# Side-chain replacements in a minibinder against a SnoaL-like domain-containing protein

The starting design was a helical minibinder of 92 residues, modelled against a SnoaL-like domain-containing protein. All structures and outcomes described here were computed, and none was measured in an assay.

Target sequence: MDASGLHRVPDGPVRRMLAAANRHDLEAMVSEFAEDYRNTTPVHPARSFTGSAQVRKNWTALFTGLPDLALTVHDAATGPDGKIWLEWSNRGTRPDGSVQRAAGVSILTVRDDRIAAAQFYLEPVDRDSGDVDDAISEALHGTAGGDRP

Starting binder sequence: LSERVKELVSAAMKSPEGAEALLKYVEENEPTLEDSEFMHKSIKAIIKYHKVLNKVFGEDPRTTETIKLNEKTLKIVSKKLKKERKKHGVPN

Folding the sequences together gives this model.
């Protein structure tokens, strides 16, 4: 029925935000964030930011570059501390016709019926990265900016 | 749709060097109707996207150069596409 999986998300600003994003309704989406919203990306800490103004900038670019961008919630839960946990993915078509895909987990804090903070663990889906044996080998050898012949 | 054109369009999205390579290609070749339609649609989207990047995140010289080069390519492709549509009886 709801192919986007939004029914899995508790009623509130997170569900409303995702629904607005799937309509590409930028202002409705941004309105669900606190003005001083804190966004954390622990795997890429330099990408962390504060403020719903940055949310607006980011999603303006995303909706323009990926006019068919769609978000899918695979599972959601409320933790014992009241945070909302989402397992979700997104997909869109870039201007050159190639496909953008990302998947992962977001952990969101709601305060005063607005999204006050989130931690994002989303990564591009890499269909060409090799198997699990390759992944273990790479982890053991390190990949710090290496050049490969 | 030719693989060469797909590769050139992808490069034109990513860098001014790629945008220059696509421009050179359309200056030196007569793409098919299908390739011209794809290039016209894709280059318009690429220009729009990069203009939004400059507006939202502040002007970046490489982004601006990418826009300028792709605007040149769009002019050439638009002319060739209009000519090809007239030859094939397709309304503009």
């Amino acid at each position: 029925m709801d192919a986007s999986g939004l029914h899995r998300v508790p009623d509130g600003p997170v569900r409303r935000m995702l629904a607005a994003a799937n309509r590409h309704d930028l202002e409705a989406m941004v309105s669900e964030f606190a003005e001083d919203y804190r966004n954390t990306t622990p795997v890429h800490p330099a990408r962390s930011f504060t403020g719903s103004a940055q949310v607006r900038k980011n999603w303006t670019a995303l909706f323009t570059g990926l006019p068919d961008l769609a978000l899918t919630v695979h599972d959601a839960a409320t933790g014992p501390d009241g945070k909302i946990w989402l397992e979700w993915s997104n997909r869109g078509t870039r201007p050159d016709g190639s496909v953008q895909r990302a998947a992962g987990v977001s952990i969101l804090t709601v305060r005063d019926d607005r999204i006050a903070a989130a931690q994002f663990y989303l990564e591009p889906v890499d269909r060409d990265s090799g198997d699990v044996d390759d992944a273990i080998s790479e982890a053991l050898h390190g990949t710090a900016g290496g050049d490969r012949p | 749709l030719s693989e060469r054109v797909k590769e050139l369009v992808s490069a034109a999205m990513k860098s001014p060097e790629g945008a220059e390579a696509l421009l050179k290609y359309v200056e030196e070749n007569e793409p098919t109707l299908e390739d011209s339609e794809f290039m016209h649609k894709s280059i318009k989207a690429i220009i729009k996207y990069h203009k939004v990047l400059n507006k939202v995140f502040g002007e970046d010289p490489r982004t601006t150069e990418t826009i300028k080069l792709n605007e040149k390519t769009l002019k050439i492709v638009s002319k060739k596409l209009k000519k090809e549509r007239k030859k094939h009886g397709v309304p503009n």

The binder met the target through its first and third helices. On helix 1, V9 and S10 lay against target D96, with S10 also hydrogen-bonded to it, while M13 stretched across target R94, P95 and D96, where a strand runs into a loop. On helix 3, A45 touched target P95, and the remaining contacts followed a target helix. Binder K48 and V52 rested on target T64, binder Y49 on T64 and G65, binder V56 on K57 and T60, and binder F57 on K57 and A61.

Each step was built on and compared with the best design so far, called the template. Replacements always refer to binder residues.

## 1. Y49W

Y49W made the modelled interaction stronger. Tryptophan kept the tyrosine's contacts with target T64 and G65, reached P95 as well, and formed a hydrogen bond to the backbone of A61. Its larger ring probably helped by spanning the target's helix and loop, with the indole NH available as a donor to a backbone carbonyl. This variant became the template.

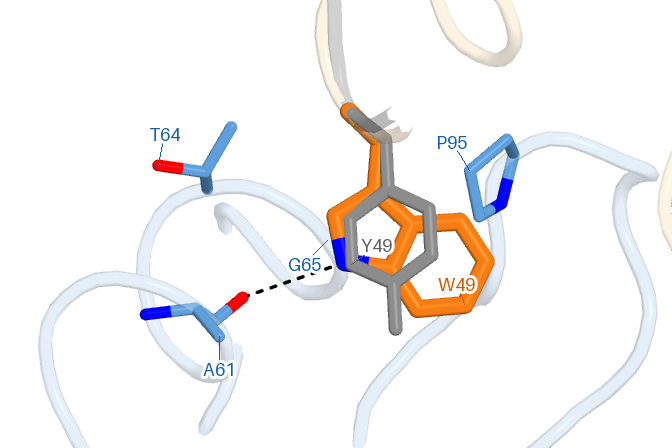
Y49W beside target A61, T64, G65 and P95, with the old side chain in gray, the new one in orange and target residues in blue. Dashes in these pictures mark polar contacts in a single prediction; the description keeps to bonds found in a majority of the models.

## 2. W49F/I76V

The W49F/I76V variant was a poorer predicted binder. Phenylalanine still covered target T64, G65 and P95 but, having no donor, lost the hydrogen bond to A61. Position 76, on helix 4, made no lasting contact with the target as either residue. The altered fit at 49 may have been responsible, although an indirect effect of I76V could not be excluded. The template was retained.

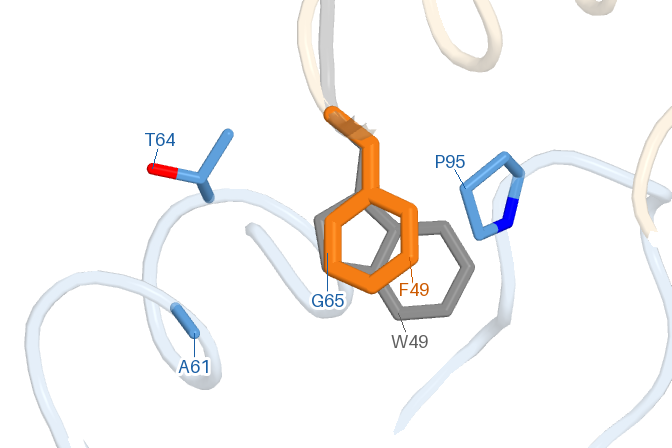
W49F with target A61, T64, G65 and P95.

## 3. S42L/F57Y

With S42L/F57Y, the modelled interaction became weaker. In the template, S42 on helix 3 hydrogen-bonded to the backbone of target P95; leucine, which lacks a hydroxyl, lay against D96 instead. Tyrosine at binder position 57 stayed on target K57 and traded contact with A61 for a hydrogen bond to N58. This step alone could not apportion the loss, and neither replacement was kept.

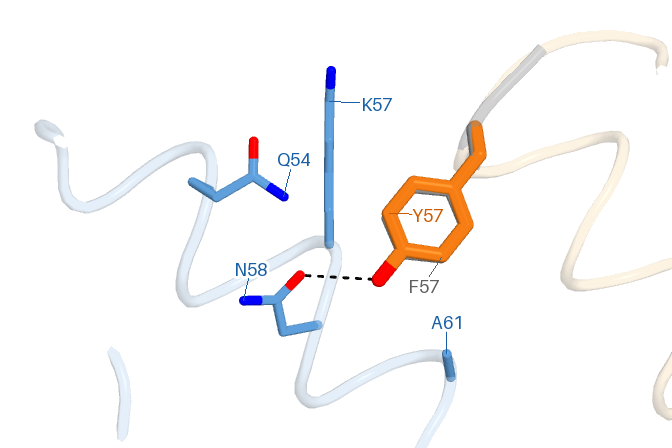
F57Y with target Q54, K57, N58 and A61.

## 4. A45P/F57Y

A45P/F57Y left predicted binding about the same. Proline touched target P95 as alanine had, and the tyrosine again exchanged A61 for a hydrogen bond to N58. Unless the two effects cancelled, tyrosine was an acceptable substitute, which pointed to S42L and its lost backbone hydrogen bond as the likelier cause in step 3. The template did not change.

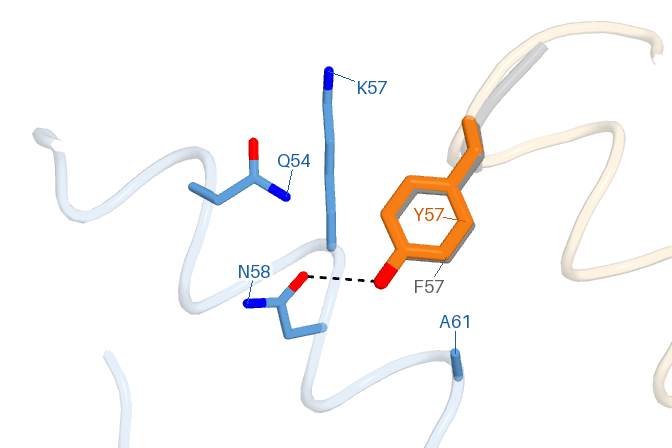
F57Y shown against target Q54, K57, N58 and A61.

## 5. M13L/W49K

M13L/W49K gave a much poorer predicted binder. The complex could not be modelled reliably, so no new contacts could be assigned. Methionine had covered target R94, P95 and D96, and tryptophan had linked the target helix to P95. A shorter, branched leucine might have fitted the first site badly, or a charged lysine the largely nonpolar second one. Both were discarded.

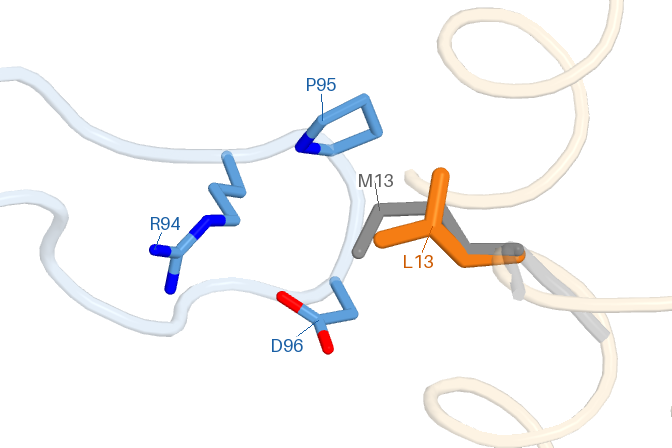
M13L with target R94, P95 and D96.

## 6. M13F

On its own, M13F made the modelled interaction far weaker, and again no dependable binding pose emerged. A rigid ring may have been harder to accommodate over target R94, P95 and D96 than flexible methionine, at least in this template, but there were no new contacts with which to check that idea. Methionine stayed.

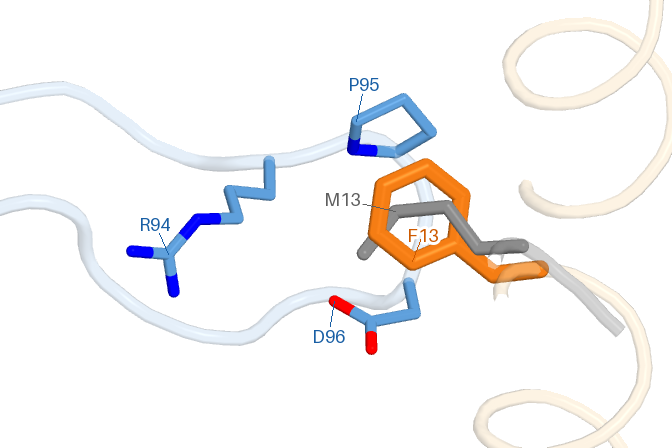
M13F near target R94, P95 and D96.

## 7. W49F/F57V

Predicted binding was much weaker for W49F/F57V, whose placement on the target was uncertain. Phenylalanine at 49 had still allowed a defined complex in step 2, so suspicion fell on F57V or on the combination. Valine was probably too short to take over the ring's contacts with target K57 and A61. The pair was not carried forward.

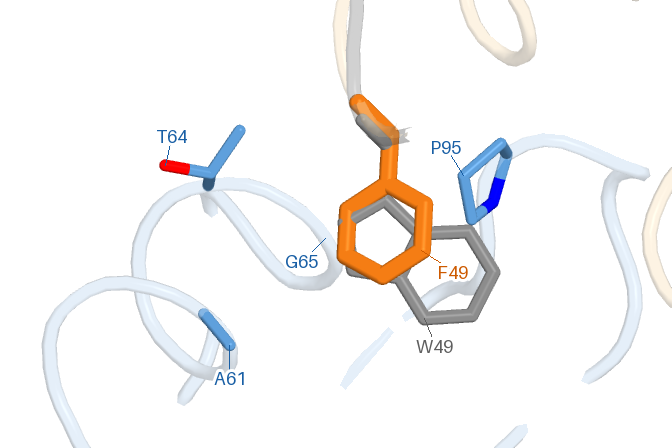
W49F shown against target A61, T64, G65 and P95.

## 8. E84L

E84L made no appreciable difference to the modelled interaction. This helix 4 position had no persistent contact with the target before or after, consistent with the indifference to swapping a charged side chain for a nonpolar one. The template was left as it was.

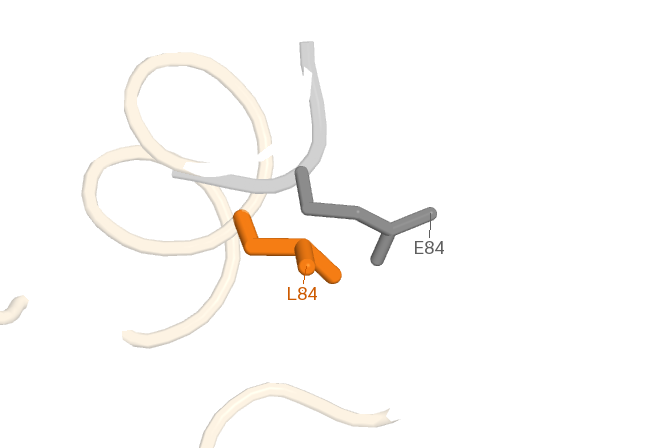
E84L, with no target residue close enough to be drawn.

## 9. V52T/F57A

V52T/F57A was a far poorer predicted binder. Threonine, similar in shape to valine but more polar, remained on target T64 and also touched T60. Alanine at binder position 57 no longer held any stable contact, giving up target K57 and A61. That loss was the more evident explanation and agreed with step 7, though V52T was not tested separately. Neither was adopted.

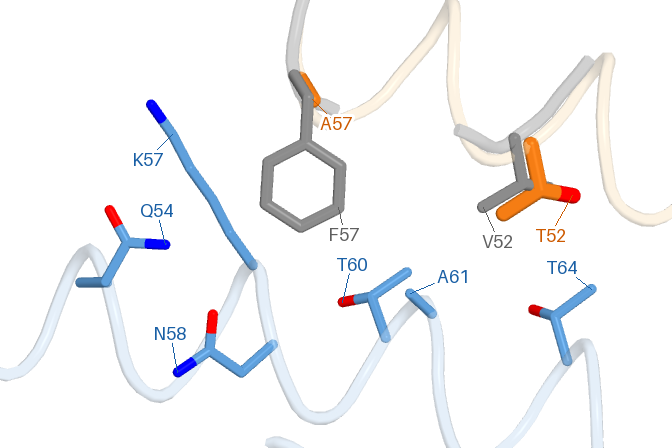
V52T and F57A with target Q54, K57, N58, T60, A61 and T64.

## 10. W49L/T63R

The modelled interaction grew stronger with W49L/T63R. Leucine covered target T64, G65 and P95 without the hydrogen bond to A61, so that bond was not essential. Binder position 63, on helix 4, had no sustained target contact as threonine or arginine, and elsewhere binder M13 lost touch with target R94. The contacts did not explain the gain, and neither replacement could be credited alone. Both entered the new template.

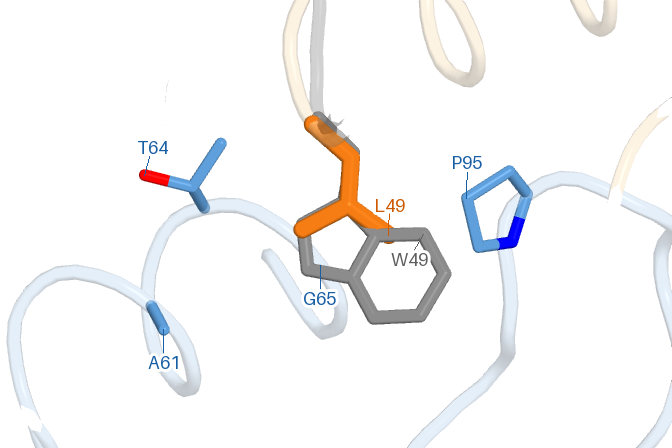
W49L with target A61, T64, G65 and P95.

## 11. I43T/A45D

Predicted binding was essentially unchanged by I43T/A45D. Position 43 stayed clear of the target, and aspartate at 45 lay against target P95 as alanine had. Binder M13 regained target R94, while binder L49 lost target T64. Together with step 4, this suggested that position 45 tolerated quite different small side chains. The template from step 10 remained in use.

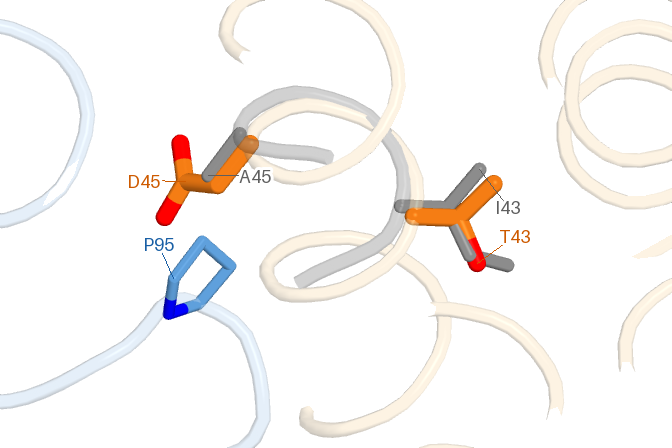
A45D and I43T with target P95.

## 12. M13R/F57N

M13R/F57N weakened the modelled interaction greatly. Where methionine had rested on target P95 and D96, arginine formed a salt bridge with D96 but also brought its positive charge close to R94. Asparagine at binder position 57 failed to keep target K57 and A61, and binder L49 came away from P95. Charge repulsion and loss of the ring could each have outweighed the salt bridge. The variant was set aside.

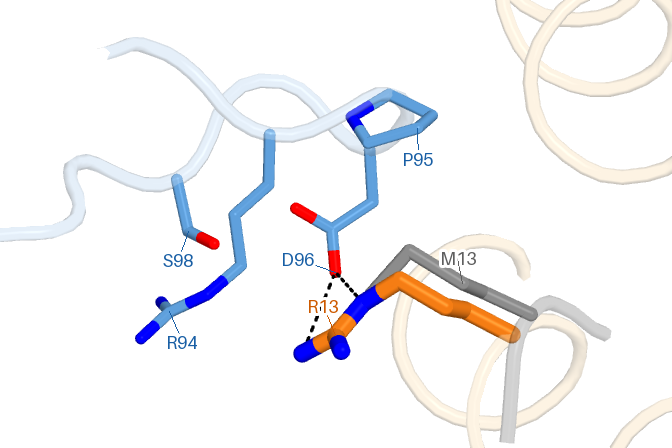
M13R with target R94, P95, D96 and S98.

## 13. L49I/V52I

L49I/V52I produced a much poorer predicted binder. Isoleucine at 49 kept target G65 and P95 but lost T64, isoleucine at 52 touched T60 in addition to T64, and binder M13 regained target R94. Since position 49 had also lost T64 in step 11 without penalty, the contacts did not readily account for so large a drop. Branching nearer the backbone at 49, or extra bulk at 52, may have disturbed the fit between the helices. The template stood.

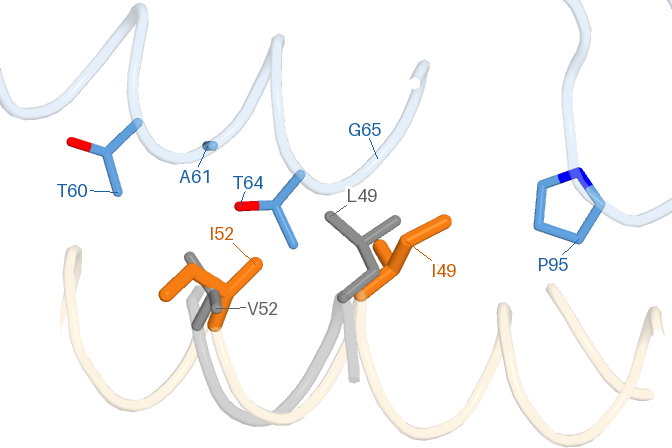
L49I and V52I with target T60, A61, T64, G65 and P95.

## 14. M13F

Made this time on the W49L/T63R template, M13F left the modelled interaction about as strong as before. Phenylalanine kept methionine's contacts with target P95 and D96 and added R94. The contrast with step 6 showed that its effect depended on the rest of the binder. Positions 13 and 49 both bordered P95, so the smaller leucine may have left room that tryptophan had not. Methionine was nevertheless retained.

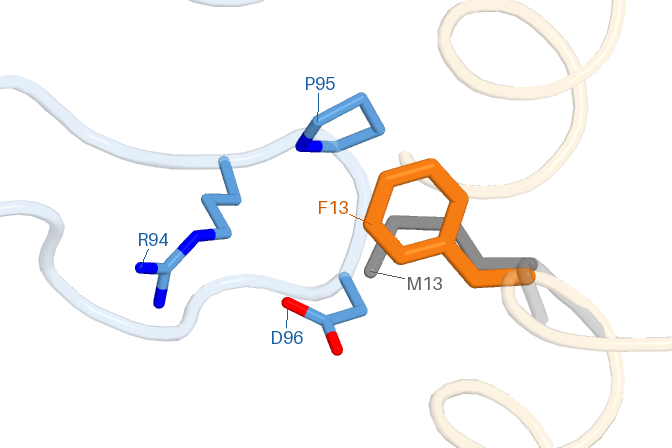
M13F shown against target R94, P95 and D96.

## 15. I46H

With I46H, the modelled interaction became far weaker. Both isoleucine and histidine only grazed target P95, but binder L49, one helical turn away, lost its contact with that proline. Isoleucine may therefore have supported the interface indirectly, through nonpolar packing that a flat, polar imidazole could not reproduce. The replacement was not kept.

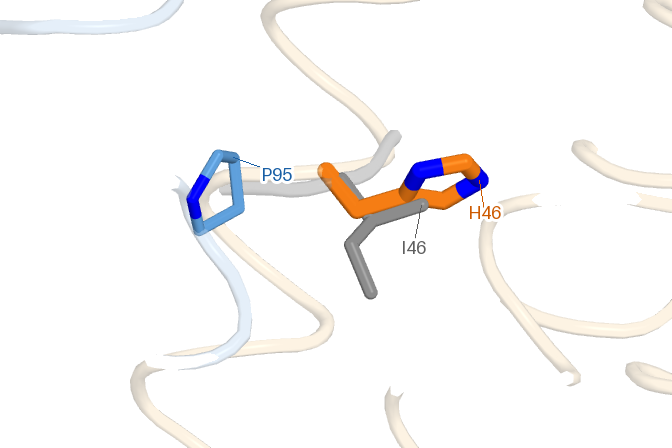
I46H with target P95.

## The final design and what the target favors

The best design came from step 10. It differed from the start by Y49L/T63R and was a far better predicted binder, with a confidently modelled interface.

Final binder sequence: LSERVKELVSAAMKSPEGAEALLKYVEENEPTLEDSEFMHKSIKAIIKLHKVLNKVFGEDPRRTETIKLNEKTLKIVSKKLKKERKKHGVPN

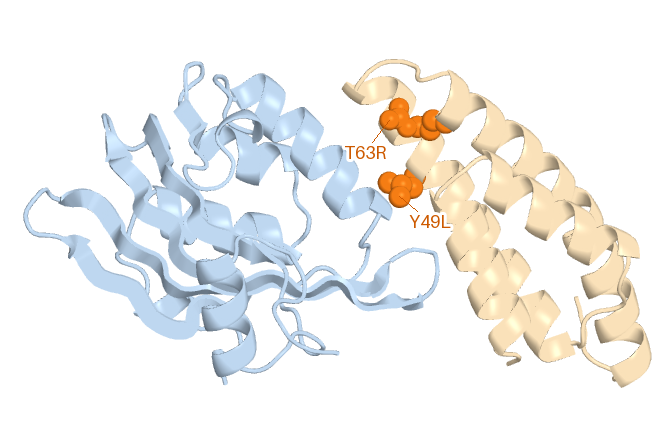
The whole final complex, with the target in pale blue, the binder in pale orange and the side chains that differ from the start as orange spheres.

The predictions favored a binder that held both the target helix from K57 to G65 and the loop at P95 and D96. Binder position 49 joined the two and did best as tryptophan or, alongside R63, as leucine. Binder position 57 appeared to need an aromatic ring against target K57, either phenylalanine or tyrosine. Binder K48, V52 and V56 completed the contact with the helix.

At the loop, the favored arrangement had binder S42 hydrogen-bonded to the P95 backbone, V9 and S10 against D96, and isoleucine at 46 in a supporting role. Methionine at 13 suited every template, whereas phenylalanine was tolerated only with L49 and R63. Positions 43, 45 and 84 appeared permissive, and V9, S10, K48 and V56 were never varied.

The predictions argued against histidine at 46 and against pairing F13 with W49. They also disfavored short side chains at 57, leucine at 42, leucine or arginine at 13, phenylalanine, lysine or isoleucine at 49, and threonine or isoleucine at 52, although each of these was seen only alongside another replacement.